# Shaping a nanobody against a PRD domain

The surface this nanobody covers is mostly helical, mixing hydrophobic side chains with polar and charged ones. It belongs to a PRD domain-containing protein from Bacillota.

Target sequence: MIQEKLTVLKTANVIDEAVYQYMQEVLSVLETKELVEKSEVFMTHLAMATARQQKGESVGALDALIVEQMKAETQYEEAVAIWHELAALAPVTFHEDELAYLYLHLCTMLAED

Starting nanobody: QVQLQESGGGLVQAGGSLRLSCTTSGFTFDPKADSWFRQAPGEEREFVGAILRSDGSTDYADSVKGRFTISRDNAKNTFYLQMNSLKTEDTAVYYCAKSLDPEYWRLEAVYDYWGQGTQVTVSS

A model of the two together, with the target as the first chain:
């Protein structure tokens, strides 16, 4: 499912080869953590966010109350740690407004079960 | 957490009307497109229509243009699909979806957030 979605995004030129390869590296990391089955929404968001950074496009800020609630979640520290691994592989630097959404999606992924 | 929930599906005779709702909960953010997709049995999910956040403009698949209308009520965090002049080929599960991407709203792969779907059945 996620590989088919990534292929569609690449074929439609929504993401380029660099972003596509980054997504493959991210999947490899998530595989070692046994998170791939829960990762489709996060992976979709990361692919789009990376492409937005390449184009210099911005997103609106996540609600500050949601950010505070997210930081209080037990999985937040794990989400940050995972993100540091994934950010090291990224072909772009992410704006703070994008990071807030990325953390939210990671927290959601880690909370699923 | 952002959640989308469809409602308003059901059984209707051809020529009739239905109004679907998609309620968003969890948080506010600035999505670029609110859309509807549908999937008939044994078929791939297909684009129905979208309303763009920035200017409120709409885009519809040719098969529904002139019969379906998307609208939004931001105070209720809800957007709608008004379906008129329904045909048996409109029978499908209808899904609402949201994307942050302004350029590719017809492509289901760009949508981050999906509802679980609501059944619409149009009888002859």
């Amino acid at each position: 499912m996620i590989q088919e979605k990534l292929t569609v995004l690449k074929t439609a030129n929504v993401i380029d080869e660099a972003v596509y390869q980054y997504m493959q590296e991210v999947l490899s990391v998530l595989e070692t953590k046994e998170l791939v089955e829960k990762s489709e929404v996060f992976m979709t968001h990361l692919a789009m966010a990376t492409a937005r950074q390449q184009k210099g496009e911005s997103v609106g800020a996540l609600d500050a109350l949601i950010v505070e609630q997210m930081k209080a979640e037990t999985q937040y520290e794990e989400a940050v740690a995972i993100w540091h691994e994934l950010a090291a592989l990224a072909p772009v630097t992410f704006h703070e407004d994008e990071l807030a959404y990325l953390y939210l999606h990671l927290c959601t992924m880690l909370a699923e079960d | 957490q952002v959640q989308l929930q469809e409602s308003g599906g059901g059984l209707v005779q051809a020529g009739g009307s239905l109004r679907l709702s998609c309620t968003t909960s969890g948080f506010t953010f600035d999505p670029k497109a609110d859309s509807w997709f549908r999937q008939a049995p044994g078929e791939e999910r297909e684009f129905v229509g979208a309303i763009l956040r920035s200017d409120g403009s709409t885009d519809y698949a040719d098969s529904v243009k002139g019969r379906f209308t998307i609208s939004r009520d931001n105070a209720k965090n809800t957007f709608y699909l008004q379906m008129n002049s329904l045909k048996t080929e409109d029978t499908a599960v209808y899904y609402c979806a949201k994307s942050l991407d302004p350029e590719y709203w017809r492509l289901e792969a760009v949508y981050d957030y999906w509802g679980q779907g609501t059944q619409v059945t149009v009888s002859s």

All structures and outcomes here are computed, and none has been checked by experiment. Residues are numbered sequentially along each chain, not by an antibody scheme. Each variant is made from, and compared with, the best design so far, called the current lead.

## 1. What do L100H and D101Y do in CDR3?

The variant is far superior by the score, and both edits are carried forward. The start has no reliable placement on the target. Now binder Y101 rests against target T44 and M48 and hydrogen-bonds to H45, including its backbone, while binder H100 only grazes target H105. The tyrosine looks like the larger contributor, though neither edit is tested alone.

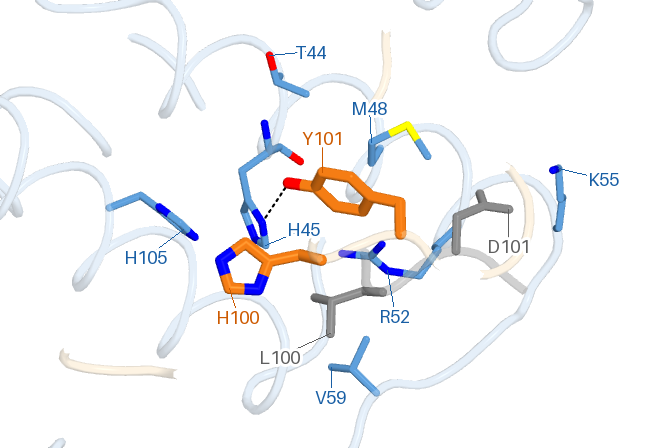
D101Y and L100H, with old side chains in gray, new ones in orange, and target residues including T44, H45, M48 and H105 in blue. These views use one predicted model apiece and draw its polar contacts as dashes; the text counts only contacts that most of the models share.

## 2. How do Y104F and D112Y fare?

By the score, they are far inferior. In the current lead, Y104 touches target V14 and M48 and hydrogen-bonds to K55. Binder D112 forms a salt bridge with target K5 and a hydrogen bond with T44. The edits remove the hydroxyl and carboxylate suited to those bonds, and no dependable pose remains.

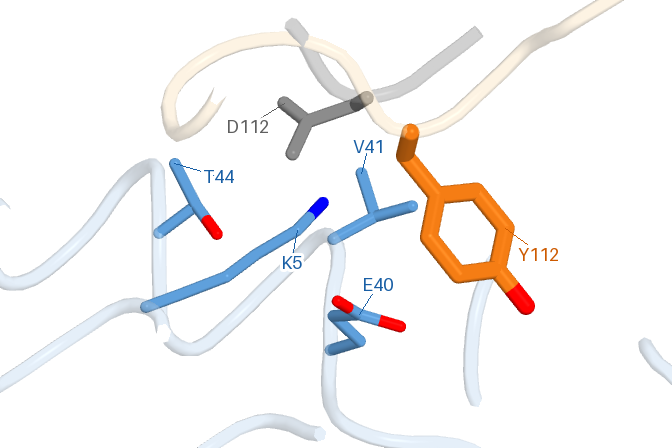
D112Y beside target K5, E40, V41 and T44.

## 3. What about Y101L with Y104H?

This pair is far inferior by the score and cannot be placed reliably. Leucine's side chain cannot hydrogen-bond to target H45, and histidine may fall short of target K55. Both original tyrosines also cover target M48, so packing may suffer too.

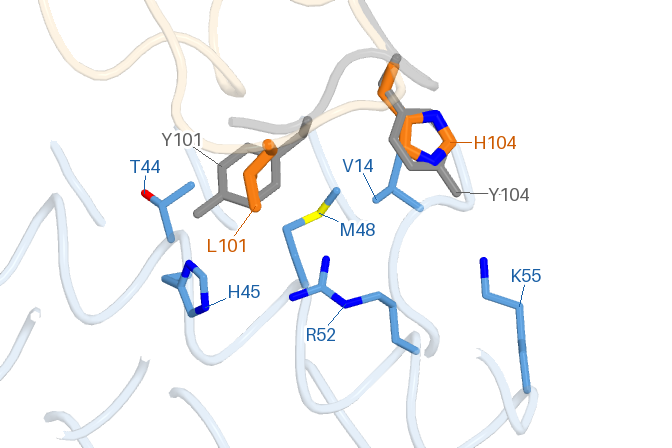
Y101L and Y104H near target V14, H45, M48 and K55.

## 4. What follows from Y101N and D112Q?

The result is inferior by the score. Binder N101 hydrogen-bonds to target H45 and R52 and still meets M48, but no longer T44. Binder Q112 stays against target V41 and T44 and bonds to the V41 backbone, without the K5 salt bridge. Elsewhere, binder H100 settles against target H105, and binder Y111 gains a backbone hydrogen bond with target K5. These gains apparently cannot replace a ring and a charge.

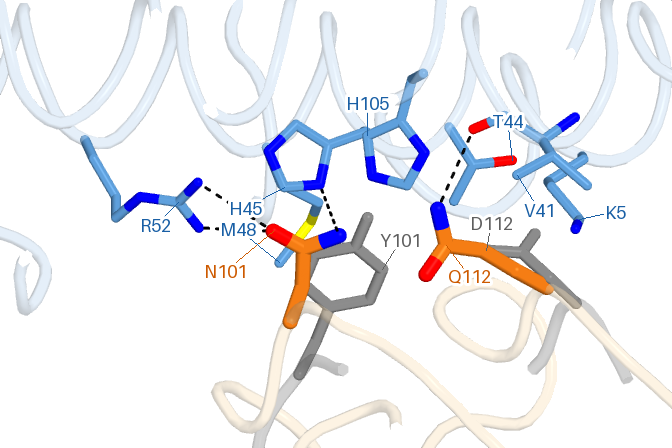
Y101N and D112Q among target K5, V41, T44, H45 and R52.

## 5. How does CDR1 respond to T28F and F29E?

The variant comes out inferior by the score. Binder F28 leans on target L104, where threonine only brushed I66 and L104. Binder E29 keeps phenylalanine's contact with the target's own Y101 but loses L62, and a charge probably suits this hydrophobic patch poorly. Binder Y101 also loses its bond to the target H45 backbone.

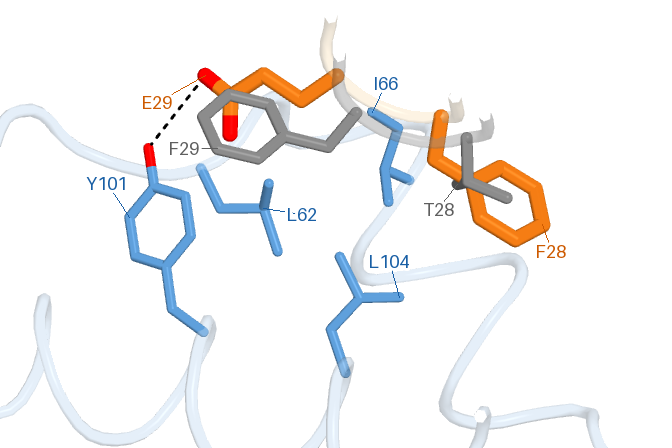
F29E and T28F by target L62, I66, Y101 and L104.

## 6. What happens with L107R and Y111Q?

They prove far inferior by the score, leaving the pose uncertain. In the current lead, L107 lies against target V8, while binder Y111 hardly reaches target K5. Putting a charge at a hydrophobic contact is a plausible cause, though the edits cannot be separated.

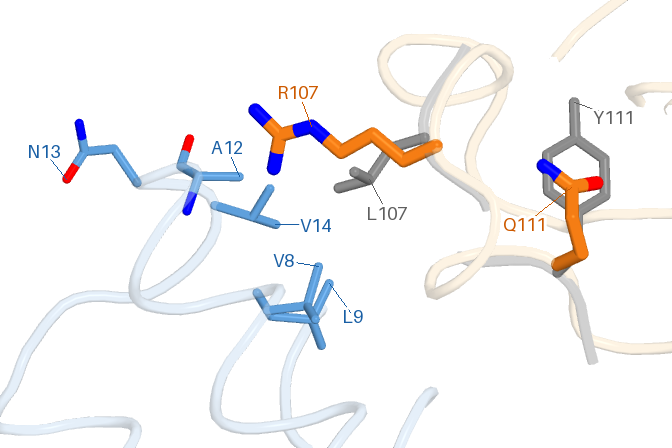
L107R and Y111Q overlaid on the current lead's pose, near target V8, L9 and A12.

## 7. Where do Y101R and Y111V land?

Far inferior by the score, this variant has no convincing placement. Arginine replaces the ring against target T44 and M48 and might be repelled by nearby R52. The valine edit removes little direct contact, but could alter the loop's shape.

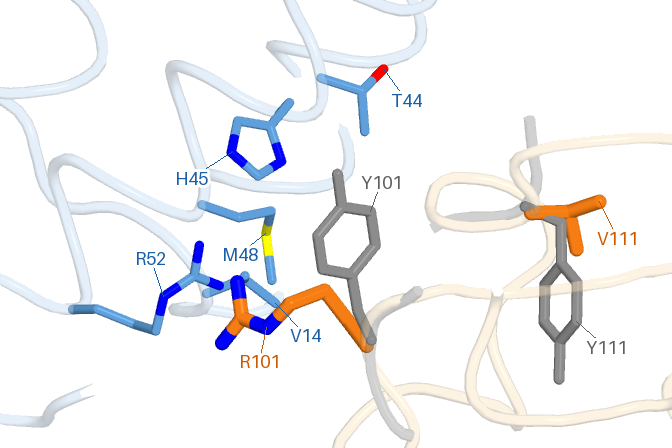
Y101R and Y111V overlaid on the current lead's pose, near target H45, M48 and R52.

## 8. What comes of F29M and Y104F?

The score rates them far inferior, and no reliable complex emerges. Flexible methionine replaces the ring against target L62 and Y101, while binder position 104 again loses its hydroxyl for target K55. Even conservative edits can be costly in combination.

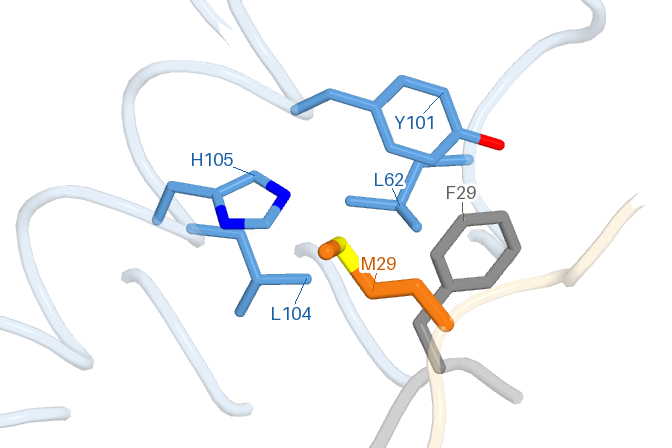
F29M beside target L62, Y101, L104 and H105.

## 9. And Y101R with Y104T?

This too is far inferior by the score, with no settled pose. Both rings that meet target M48 are gone, and threonine is probably too short to span target V14 and K55.

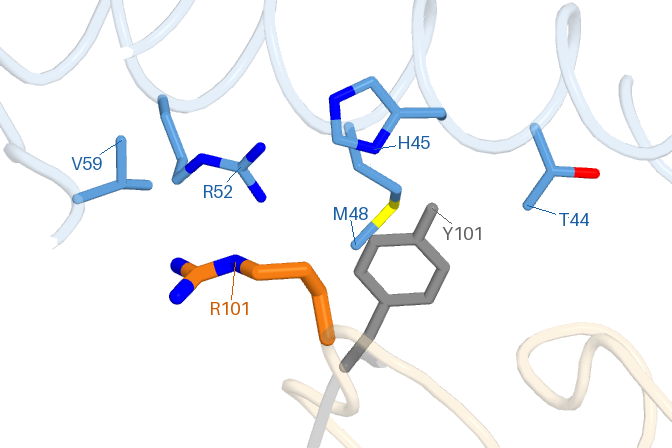
Y101R overlaid on the current lead's pose, near target T44, H45, M48 and R52.

## 10. How do Y101Q and D112F compare?

By the score they are far inferior, and their placement is unresolved. Glutamine can hydrogen-bond but offers target M48 no broad ring. Phenylalanine can neither pair with target K5 nor hydrogen-bond to T44.

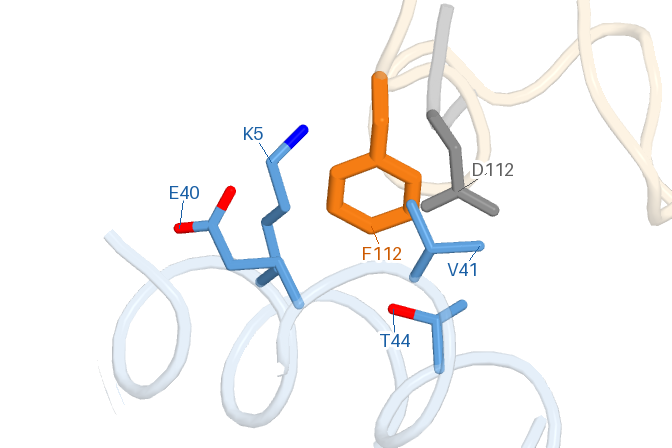
D112F beside target K5, E40, V41 and T44.

## 11. What if the edits are F29Y and L107Y?

The design becomes far inferior by the score and lacks a trustworthy pose. The old side chains make hydrophobic contacts, binder F29 with target L62 and Y101, and binder L107 with target V8. Added bulk and polarity may fit poorly at either site.

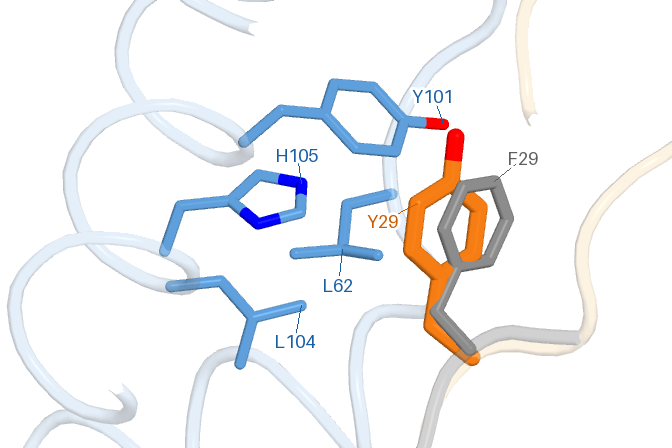
F29Y near target L62, Y101 and L104.

## 12. What do A109W and D112S bring?

They give a far inferior variant by the score, with no clear pose. Binder A109 tucks against target V8 and L9, where tryptophan may lack room. Serine also gives up the charge that pairs with target K5.

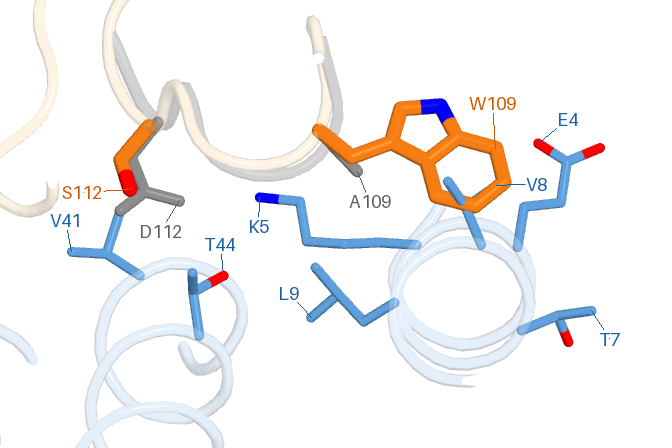
A109W and D112S overlaid on the current lead's pose, near target K5, V8, L9 and T44.

## 13. How do F29I and D34N turn out?

This variant is superior by the score and becomes the current lead, with both edits kept. Binder I29 retains the contacts with target L62 and Y101 and adds L104, suggesting that a branched shape fits this patch. Binder Y101 loses its bond to the target H45 backbone. Binder position 34 has no steady target contact before or after, so contacts cannot explain any part it plays.

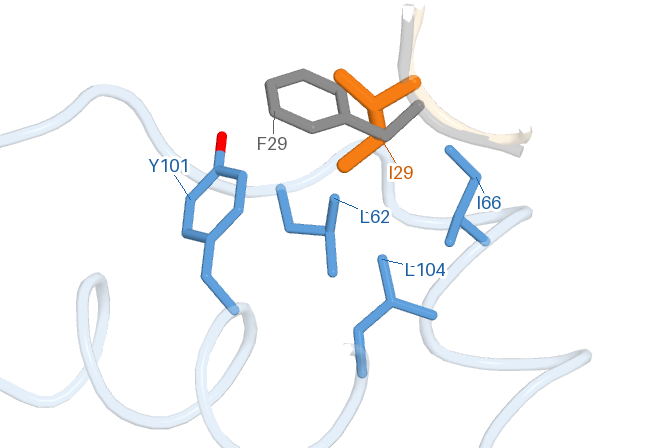
F29I among target L62, I66, Y101 and L104.

## 14. What is the effect of Y101H and V110W?

The pair is far inferior by the score and yields no reliable placement. In the current lead, Y101 and V110 both touch target M48. Histidine may miss tyrosine's bond to target H45, while tryptophan may crowd the methionine.

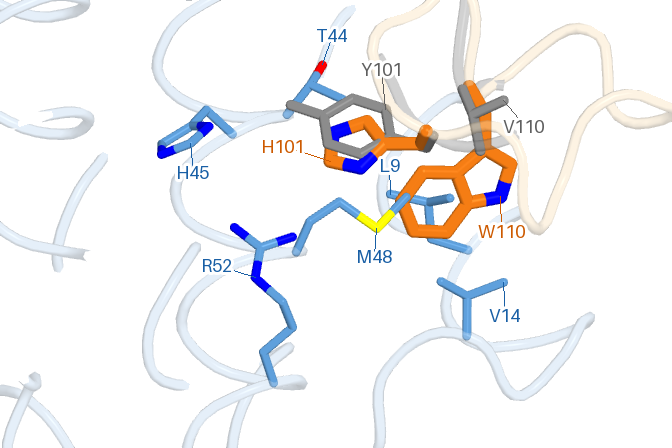
Y101H and V110W overlaid on the current lead's pose, near target V14, H45 and M48.

## 15. What about L107M and A109L?

The outcome is far inferior by the score. Binder residue 107 trades target V8 and A12 for V14. Binder L109 keeps target V8 but exchanges L9 for K5, with which it forms a backbone hydrogen bond. Further along, binder D112 loses its bond to target T44 and its closeness to E40, and binder Y113 leaves target V41. Extra bulk seems to displace the loop.

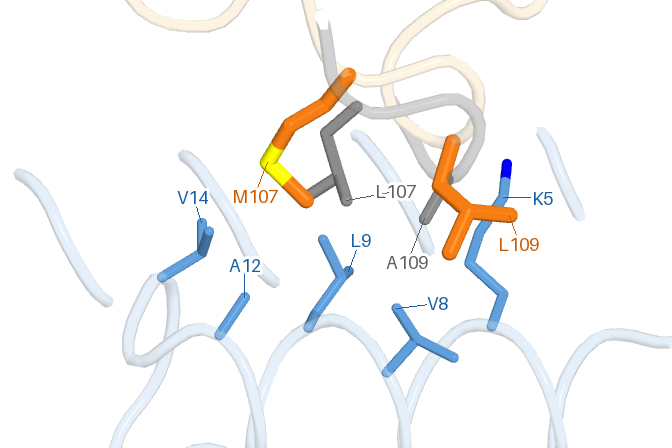
A109L and L107M beside target K5, V8, L9, A12 and V14.

## 16. Where do N34D and D112G leave the design?

They leave it far inferior by the score. Glycine only skims target K5 and V41, losing the salt bridge and the T44 hydrogen bond, and binder Y101 also slips off T44. Binder position 34 still makes no steady contact. The aspartate at 112 is probably worth its unfavorable proximity to target E40, though the reversal at 34 may contribute.

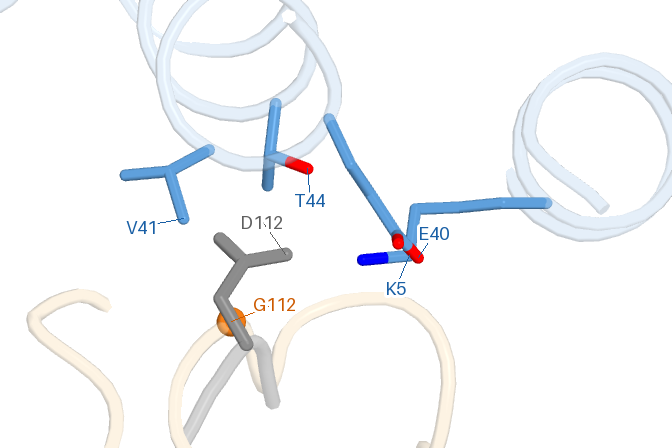
D112G near target K5, E40, V41 and T44.

## 17. How do Y101A and L107F perform?

By the score, the variant is far inferior, and its pose is undetermined. Alanine removes the ring and hydroxyl that engage target T44, M48 and H45. Phenylalanine may fit target V8 and A12 less neatly than leucine.

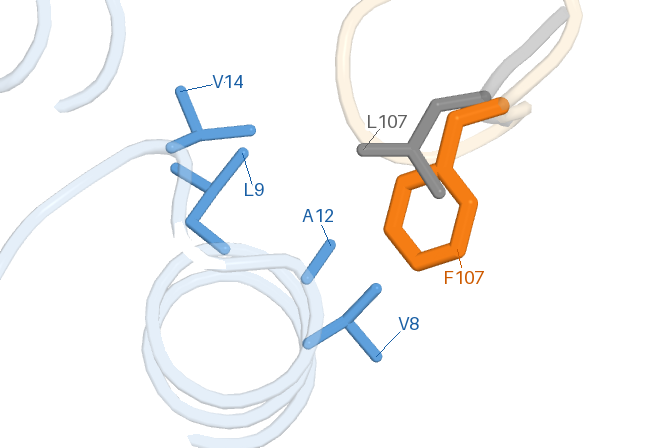
L107F overlaid on the current lead's pose, near target V8, L9, A12 and V14.

## What does this target want from a binder?

The best design is variant 13, carrying F29I, D34N, L100H and D101Y. It is far superior to the start by the score, and its interface is predicted with confidence.

Final nanobody: QVQLQESGGGLVQAGGSLRLSCTTSGFTIDPKANSWFRQAPGEEREFVGAILRSDGSTDYADSVKGRFTISRDNAKNTFYLQMNSLKTEDTAVYYCAKSHYPEYWRLEAVYDYWGQGTQVTVSS

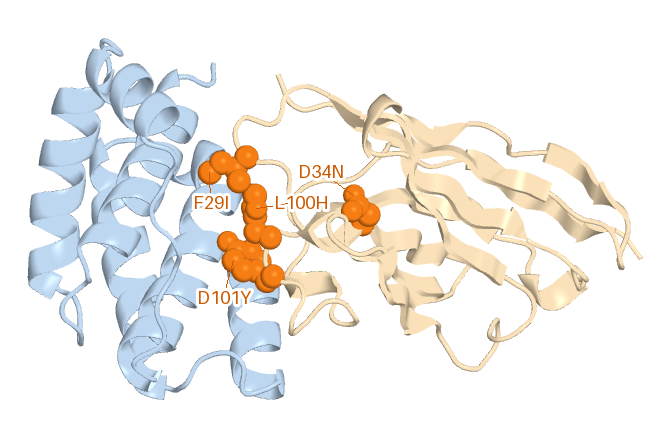
The final complex, with the target pale blue, the binder pale orange and side chains changed from the start as orange spheres.

The predictions favor an interface carried mainly by CDR3, although paired edits make each positional preference an inference. Tyrosines at binder 101 and 104 cover target M48 while hydrogen-bonding to H45 and K55, respectively. Aspartate at binder 112 engages target K5 and T44.

Around them, the predictions favor closely fitted hydrophobic side chains: binder L107 and small A109 along target V8, L9 and A12, binder V110 on target M48, and binder Y113 on target V41. In CDR1, T28 meets target I66, and branched I29 fits target L62, Y101 and L104.

They argue against replacing binder Y101 or Y104, removing the charge at 112, enlarging 109 or 110, and putting charged or bulkier side chains at 29 or 107.